# Shaping a minibinder for Perkinsus ribose 5-phosphate isomerase

Our target, ribose 5-phosphate isomerase from Perkinsus: MQSSEPDKLLFQPAAARLQKGLKLVFCSDHAGIDLKNEMINFVQTDLKAPEDCVIDVGCFSHDSVDYPDYAEKLGRKVMEIDDTTKCLGVAICGSGLGMSISANKVKGIRCGLCHGNYDARYLRMHNNGNVLAMGGRTTGVEIAKEILATFINTDFCGGRHQRRVDKISAIEQRD

Our starting binder, 64 residues long: MSLEDLSSEELRALIAILQARVEFIADIEDENDDLSSEEEAAADAAKESLFQQIDEVRYVLETR

This is the structural model for those sequences.
Amino acid sequence: MQSSEPDKLLFQPAAARLQKGLKLVFCSDHAGIDLKNEMINFVQTDLKAPEDCVIDVGCFSHDSVDYPDYAEKLGRKVMEIDDTTKCLGVAICGSGLGMSISANKVKGIRCGLCHGNYDARYLRMHNNGNVLAMGGRTTGVEIAKEILATFINTDFCGGRHQRRVDKISAIEQRD
Amino acid sequence: MSLEDLSSEELRALIAILQARVEFIADIEDENDDLSSEEEAAADAAKESLFQQIDEVRYVLETR
Repeated sequence: MQSSEPDKLLFQPAAARLQKGLKLVFCSDHAGIDLKNEMINFVQTDLKAPEDCVIDVGCFSHDSVDYPDYAEKLGRKVMEIDDTTKCLGVAICGSGLGMSISANKVKGIRCGLCHGNYDARYLRMHNNGNVLAMGGRTTGVEIAKEILATFINTDFCGGRHQRRVDKISAIEQRD
Repeated sequence: MSLEDLSSEELRALIAILQARVEFIADIEDENDDLSSEEEAAADAAKESLFQQIDEVRYVLETR
């Protein structure tokens, strides 16, 4: 049928997780701010997240800014909790590429640029990704809602995937 | 028997089983770079069906 059936299956469980206390940290640069604000509105009004579940670290206007400053703020906030069952980050710039590169420089961050639900599932299932990146110029609002809900809903598989995540961490620690 | 009859622990276990089946298909794909287009399409359809089942189980688990 229509997109409402997939929306129901994705959105209501995401709402339930937010209502149970999952926190979302948001950042954007000026090119991503409109999509960031749409995602915050979606989370707060459609998913009815408690007010304290959304942490927006900026930016807050369309004035030109440097996205690495905001990726760093988001990454450090996510790492204060350092538990993907309790806190996830969402970083948005024009294409998402700059945010994913920058966020991954913060120790402990595993950021993936997602273009669809497949990416969001595997970012969570295999990589224990703690930050979702999206492009504000390249991602439609309805697609972005589905990506975000999938990211919220999908659990890390553990097992052999934990070993691989540990190897990613080891690379980071050696340098 | 419906998903509503299962406990939350049973629903979580079912999600884990379904996820393991997705992983099994992915492992077959990783080990066989000679899959035909028909075999690739069948693997994709199976994974999509499993994700739909996972979404249905998660819906019950998280909204009860």

Let's begin with the site. On the target, one helical stretch ran from Leu9 to Lys20, and another carried Arg121, Tyr122, Met125 and His126. Nearby, Asn153 led into a loop from Thr154 to Cys157, followed by Arg160 and His161.

Everything you'll hear about structure and binding was computed, with each effect judged from a predicted interface and nothing measured. Every substitution was made in the binder, on the best design so far, which we'll call the template.

## Along the two binder helices

We began with Q52R, in helix 2. The starting binder had no reliably modelled placement on the target, so Gln52 had no known partner. The design ranked level with the template. Its placement was just as uncertain, and we kept the starting sequence.

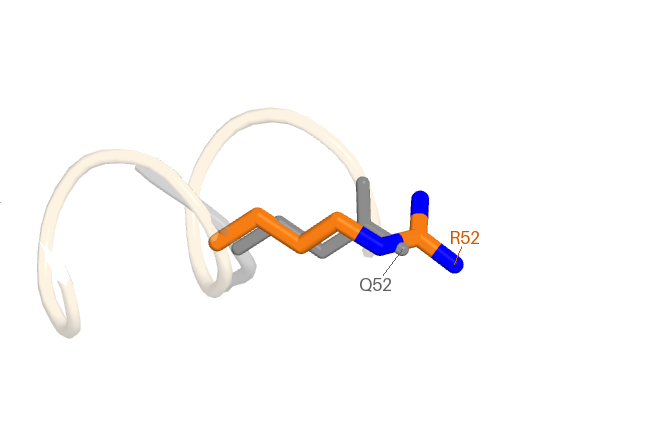
Q52R, with no target residue near enough to draw; close-ups show the old side chain in gray, the new one in orange and target residues in blue. The close-ups each come from a single predicted structure, whose polar contacts are dashed; a bond that most other predictions lack is treated as absent in the text.

Next came R58K, farther along helix 2, where Arg58 likewise had no dependable contacts. This was predicted to be tolerated, without any gain. Lysine kept the positive charge, the docking stayed unresolved, and the template stood.

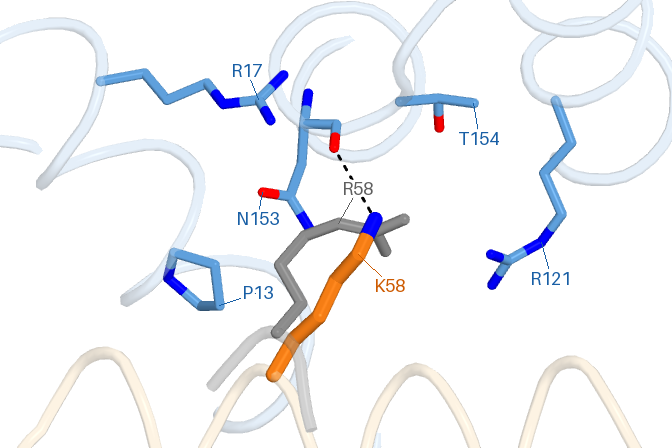
R58K, with target residues Pro13, Arg17, Arg121, Asn153 and Thr154.

E56L replaced an acid of unknown role with a hydrophobic side chain. The ranking hardly moved. Leu56 brushed the target's Leu9, apparently too lightly to matter, and was not carried forward.

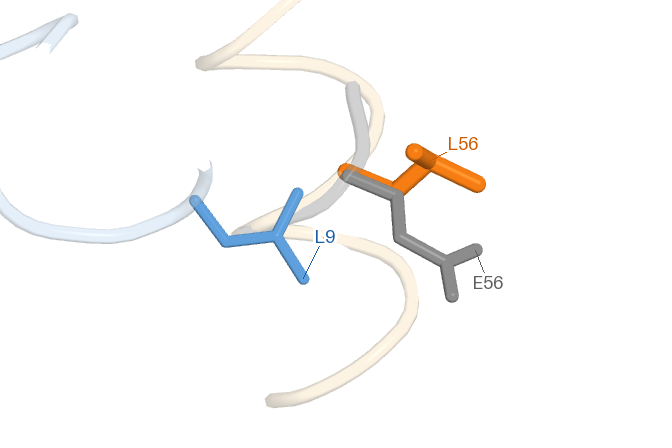
E56L, with the target's Leu9.

Over in helix 1, D27Q removed the charge of Asp27, which had no assignable partner. This design ranked lower. An acid might suit a site with several basic residues, but without a trustworthy pose that was only a guess.

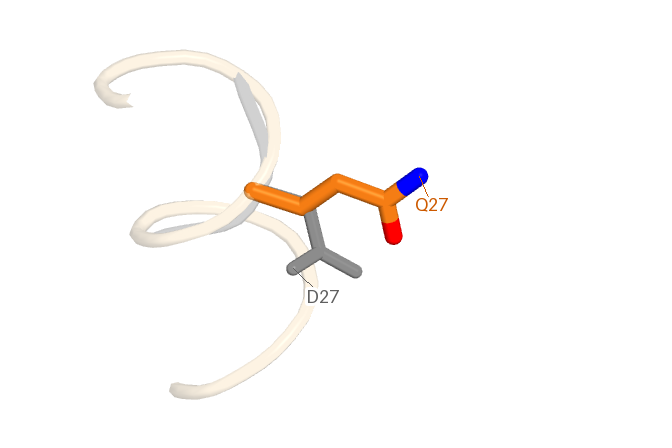
D27Q, with the old binder laid onto the new pose and no target residue near enough to draw.

One turn back, E23N swapped Glu23, also without known contacts, for a shorter, neutral amide. It was predicted to be damaging. The binder still had no settled position, so we could not separate the effects of charge and length.

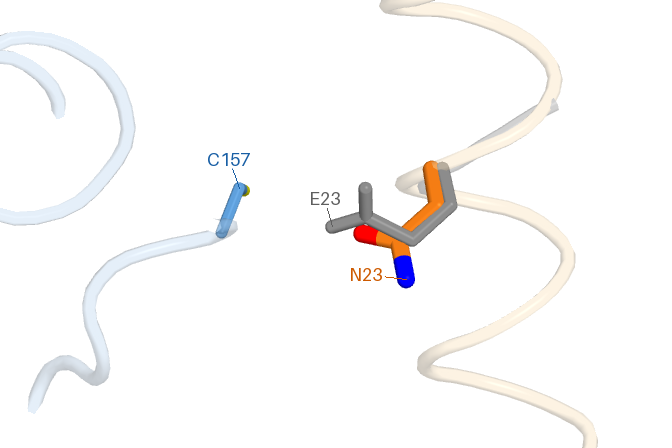
E23N, with the target's Cys157 and the old binder laid onto the new pose.

V22I added a methylene group to Val22, whose surroundings at the interface were uncertain. The prediction was essentially unchanged. The extra bulk brought no definite contact, and valine stayed.

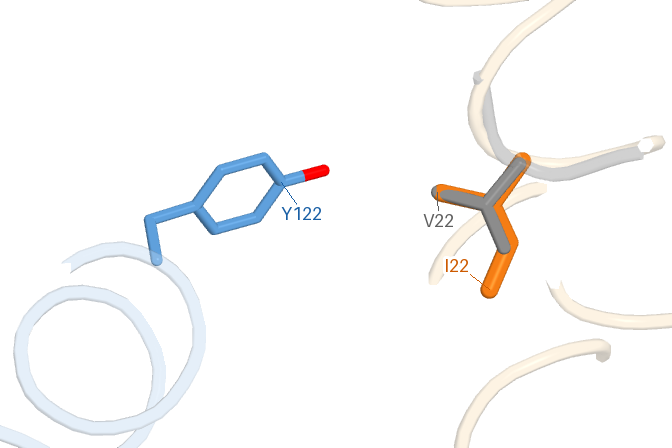
V22I, with the target's Tyr122.

With E62I, a branched hydrocarbon replaced Glu62, near the end of helix 2 and without an established partner. The design ranked below the template. Its pose was too doubtful to tell us why.

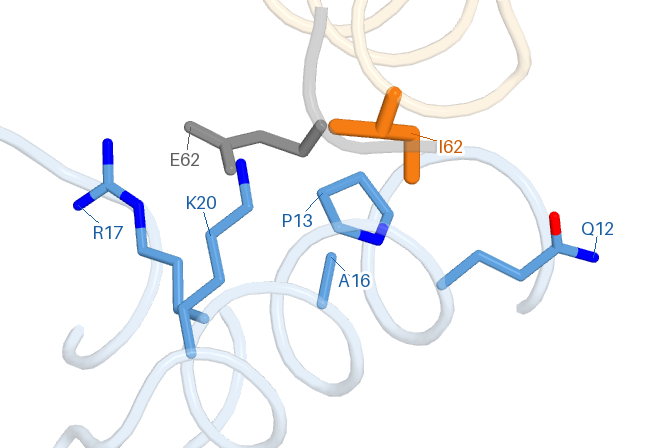
E62I, with target residues Gln12, Pro13, Ala16, Arg17 and Lys20.

E56D shortened Glu56, still without defined contacts, while keeping its charge. This ranked lower. No contacts explained it, although aspartate favors helices less than either glutamate or leucine, which may have mattered here.

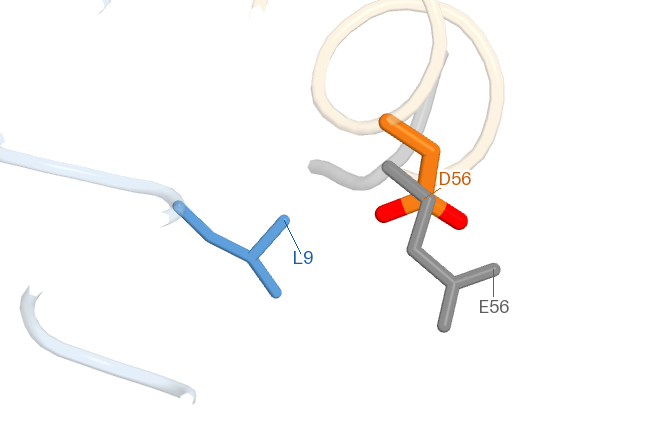
E56D, with the target's Leu9.

A26D put an acid in helix 1, where Ala26 had no identifiable partner. The design ranked far higher and became the template. The complex now had a credible pose, with Asp26 hydrogen bonding to the target's Tyr122 and resting against both Tyr122 and His126. Alanine's methyl group cannot make that bond, so the carboxylate plausibly supplied an anchor that fixed the binder's orientation.

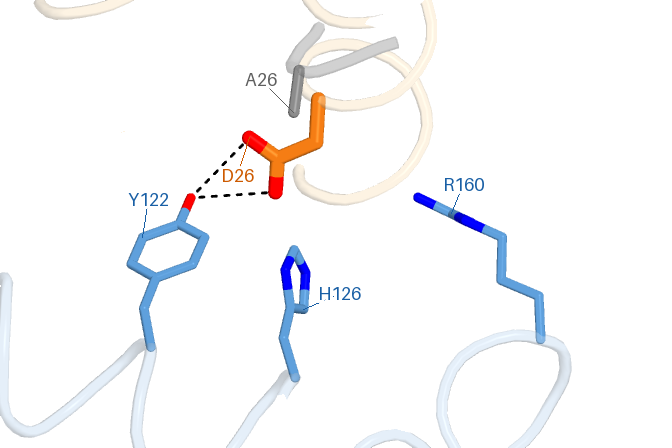
A26D, with target residues Tyr122, His126 and Arg160.

## Helix 2 and the target's N-terminal helix

Now consider Q52R+R58V. The binder's Gln52 only grazed the target's Leu9. Arg58 lay against the target's Pro13 and Asn153 and hydrogen bonded to the Asn153 backbone, close to the positive charges of Arg17 and Arg121.

The pair was predicted to be advantageous, and we carried both forward. Arg52 just reached the target's Glu5, while Val58 kept the Pro13 contact. The binder's Gln19 gained the target's Met125 and a hydrogen bond to the Asp155 backbone, and Glu62 settled against Arg17, although Asp26 left His126. Relief of charge repulsion at position 58 was a reasonable explanation. Still, Q52R had been tried alone only on the poorly placed starting binder, so neither substitution could take the credit.

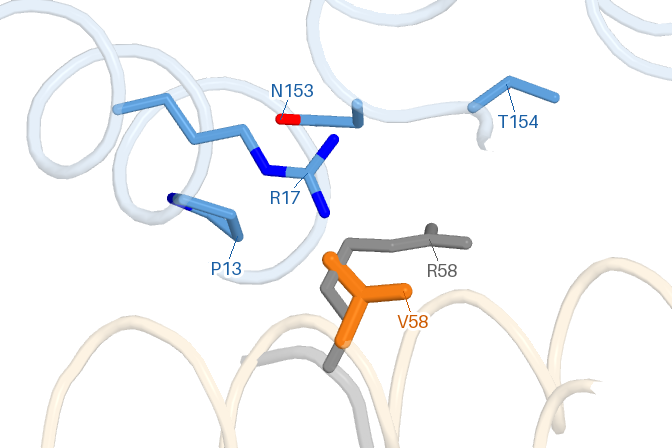
R58V, with target residues Pro13, Arg17, Asn153 and Thr154.

In Y59W+L61A, one side chain grew and another shrank. The binder's Tyr59 had covered the target's Lys8, Leu9, Gln12 and Pro13, with a hydrogen bond to Gln12, while Leu61 skimmed Lys20. The design ranked far lower. Trp59 kept only the packing against Gln12 and Pro13, Ala61 still skimmed Lys20, and the binder's Lys47 lost its hydrogen bond to the target's Tyr118. Tryptophan may have fitted poorly, or alanine may have weakened support for the helix; the pair could not tell us which.

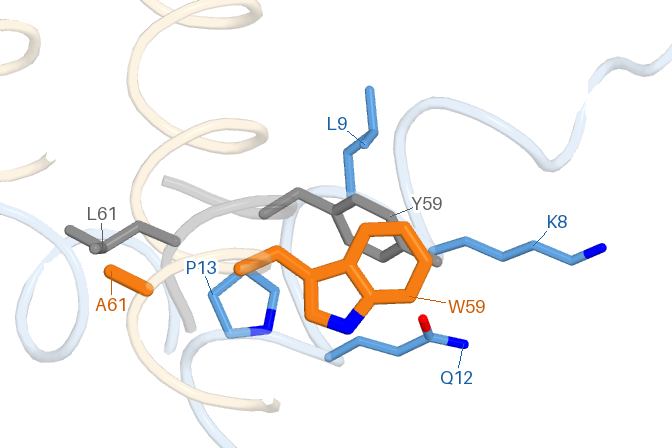
Y59W+L61A, with target residues Lys8, Leu9, Gln12 and Pro13.

E62Y changed a glutamate that now sat against the target's Pro13 and Arg17, formed salt bridges with Arg17 and Lys20, and hydrogen bonded to Lys20 through its backbone. The substitution was predicted to be damaging. Tyr62 kept the packing and hydrogen bonded to Arg17, and the binder's Thr63 gained Pro13, but the salt bridges were gone. A neutral residue seemed a poor match for this basic patch, consistent with the earlier isoleucine.

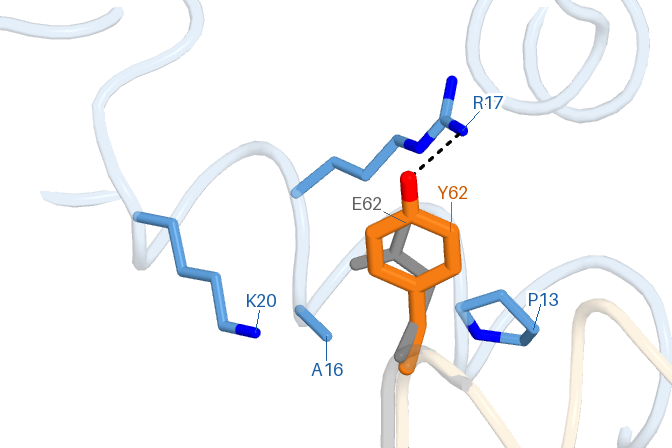
E62Y, with target residues Pro13, Ala16, Arg17 and Lys20.

## Around the target's Tyr122, Met125 and Arg17

D26E+K47P altered both helices. The binder's Asp26 had been bonded to and nestled against the target's Tyr122, and Lys47 hydrogen bonded to Tyr118. Together they were predicted to be severely damaging. Glu26 preserved the Tyr122 interactions and Thr63 picked up Pro13, while Pro47 made no lasting contact. Proline lacks the amide hydrogen a helix needs, which made it the natural suspect, but glutamate was never tested alone.

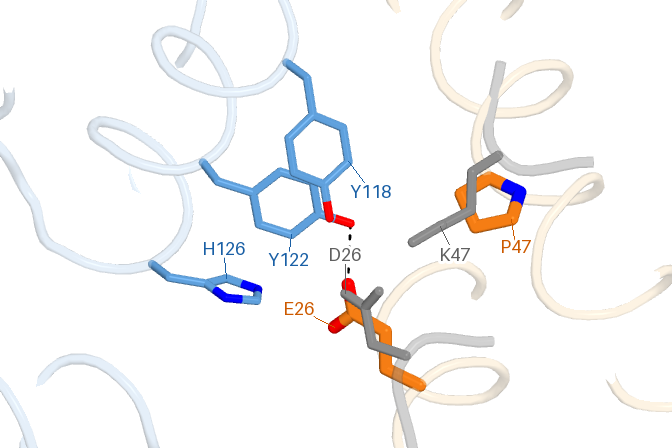
D26E+K47P, with target residues Tyr118, Tyr122 and His126.

Then came Q19M, in helix 1. Gln19 had leaned on the target's Met125 and Cys157 and hydrogen bonded to the Asp155 backbone. This design ranked lower. Met19 retained only Met125, and the binder's Glu62 lost its packing against Arg17. Methionine has similar reach but no amide, so the bond to the loop was probably worth more than added hydrophobicity.

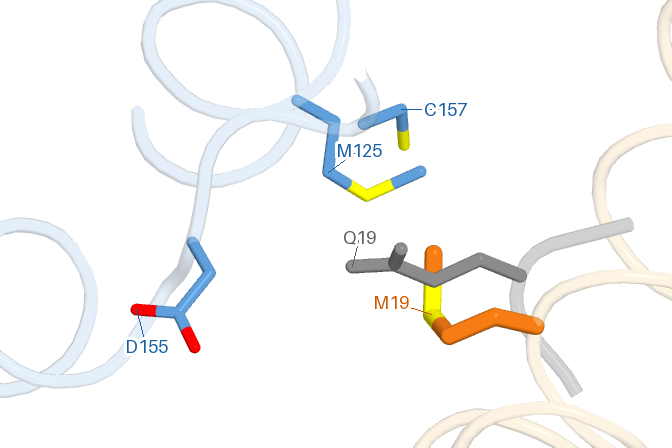
Q19M, with target residues Met125, Asp155 and Cys157.

F51D+E62Y replaced Phe51, which lay across the target's Arg121, Tyr122 and Met125, along with Glu62, the partner of Pro13, Arg17 and Lys20. The design fell far below the template, and its pose could no longer be trusted. E62Y alone had cost less on this same template, so the further loss pointed to F51D. Most likely, a small charged group could not replace an aromatic ring covering that largely nonpolar surface.

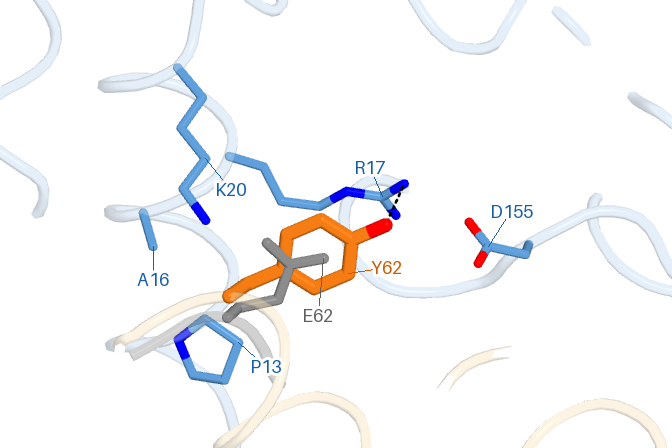
E62Y in the double substitution, with target residues Pro13, Ala16, Arg17, Lys20 and Asp155.

What about E62D, which shortened the acid that bridged the target's Arg17 and Lys20? It ranked far lower. Asp62 still touched Pro13 and paired with Arg17, but lost Lys20, and the binder's Gln19 lost its bond to Asp155. Notice that this cost more than tyrosine had. Charge alone was evidently insufficient, and glutamate seemed to offer the right reach as well.

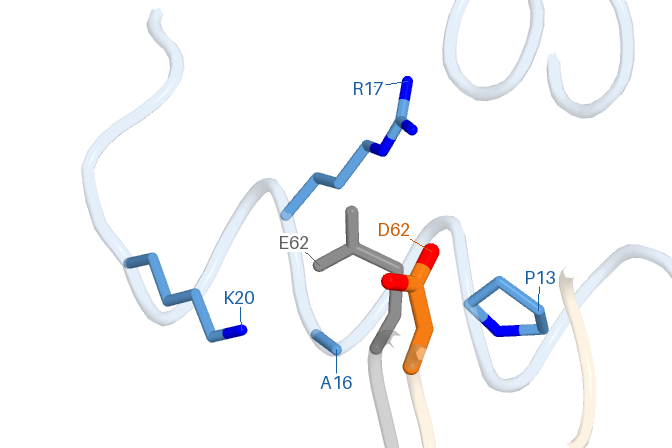
E62D, with target residues Pro13, Ala16, Arg17 and Lys20.

## The length of helix 2

D55Y placed an aromatic ring where the binder's Asp55 formed a salt bridge with the target's Arg121. It was predicted to be advantageous, giving us a new template. Tyr55 fitted against the target's Leu9, Leu10 and Asn153 and hydrogen bonded to Thr154. Meanwhile, the binder's Glu48 took over the Arg121 salt bridge, Arg52 settled onto Leu9, and Val58 reached Arg17.

Some contacts went: the binder's Lys47 left Tyr118, Phe51 left Tyr122, and Tyr59 left Lys8. The trade probably paid because tyrosine covered hydrophobic surface and reached a polar partner while another acid satisfied the arginine.

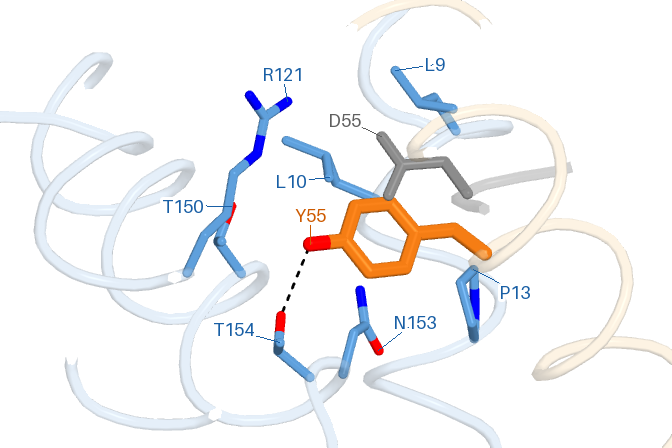
D55Y, with target residues Leu9, Leu10, Pro13, Arg121, Thr150, Asn153 and Thr154.

K47M removed the charge from Lys47, which by now only grazed the target's Tyr122. The design ranked lower. Met47 made the same faint contact, so the interface offered no explanation.

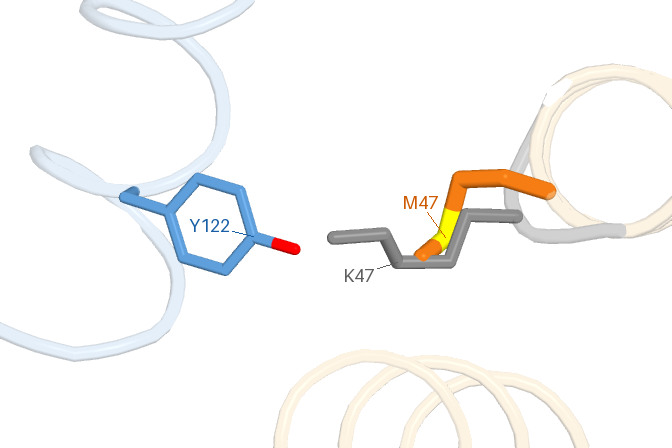
K47M, with the target's Tyr122.

L61M exchanged one hydrophobic side chain for another, where Leu61 lightly brushed the target's Lys20. This was predicted to be tolerated, with no real change in rank. Met61 brushed both Arg17 and Lys20, apparently too peripheral to matter, and we kept leucine.

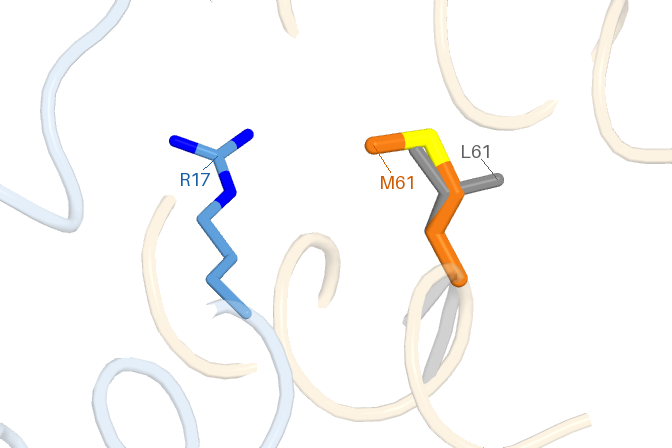
L61M, with the target's Arg17.

## The whole interface

The best design carried A26D+Q52R+D55Y+R58V. It ranked far higher than the start, and its interface was modelled with confidence.

Its sequence: MSLEDLSSEELRALIAILQARVEFIDDIEDENDDLSSEEEAAADAAKESLFRQIYEVVYVLETR

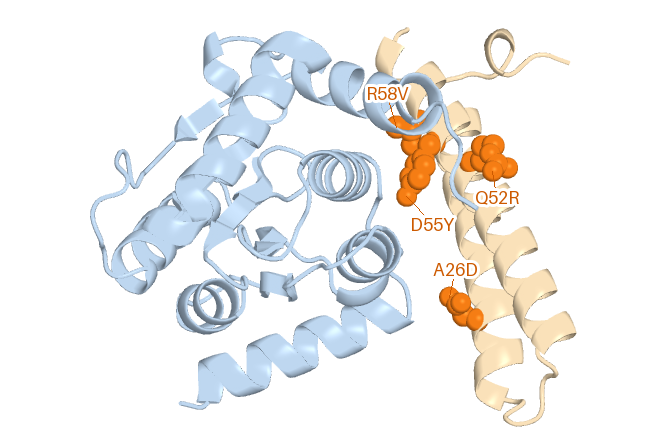
The final complex, with the target in pale blue, the binder in pale orange and side chains that differ from the start as orange spheres.

So what did the predictions favor? On binder helix 1, they favored polar side chains with specific partners. Asp26, bonded to the target's Tyr122, gave the clearest gain, and the Gln19 amide reached the Asp155 backbone. In the final model, the binder's Glu23 hydrogen bonded to His161 and Asp27 paired with Arg160, in keeping with the cost of replacing either early on. Val22 rested against the target's Met125.

On helix 2, they favored a largely nonpolar face flanked by acids. That meant Phe51 over the target's Arg121 and Met125, and Tyr55 against Leu9 and Leu10 with its hydroxyl near Thr154. Val58 and Tyr59 lay against the target's Pro13, and Arg52 against Leu9, though these were supported only by paired substitutions. At the ends, the binder's Glu48 met Arg121, and Glu62 spanned Arg17 and Lys20.

The predictions argued against shortening or neutralizing the binder's Glu62, removing the amide at position 19, and putting aspartate at 51 or 56 or methionine at 47. More tentatively, they discouraged proline within helix 2 and a positive charge at position 58, beside the target's arginines.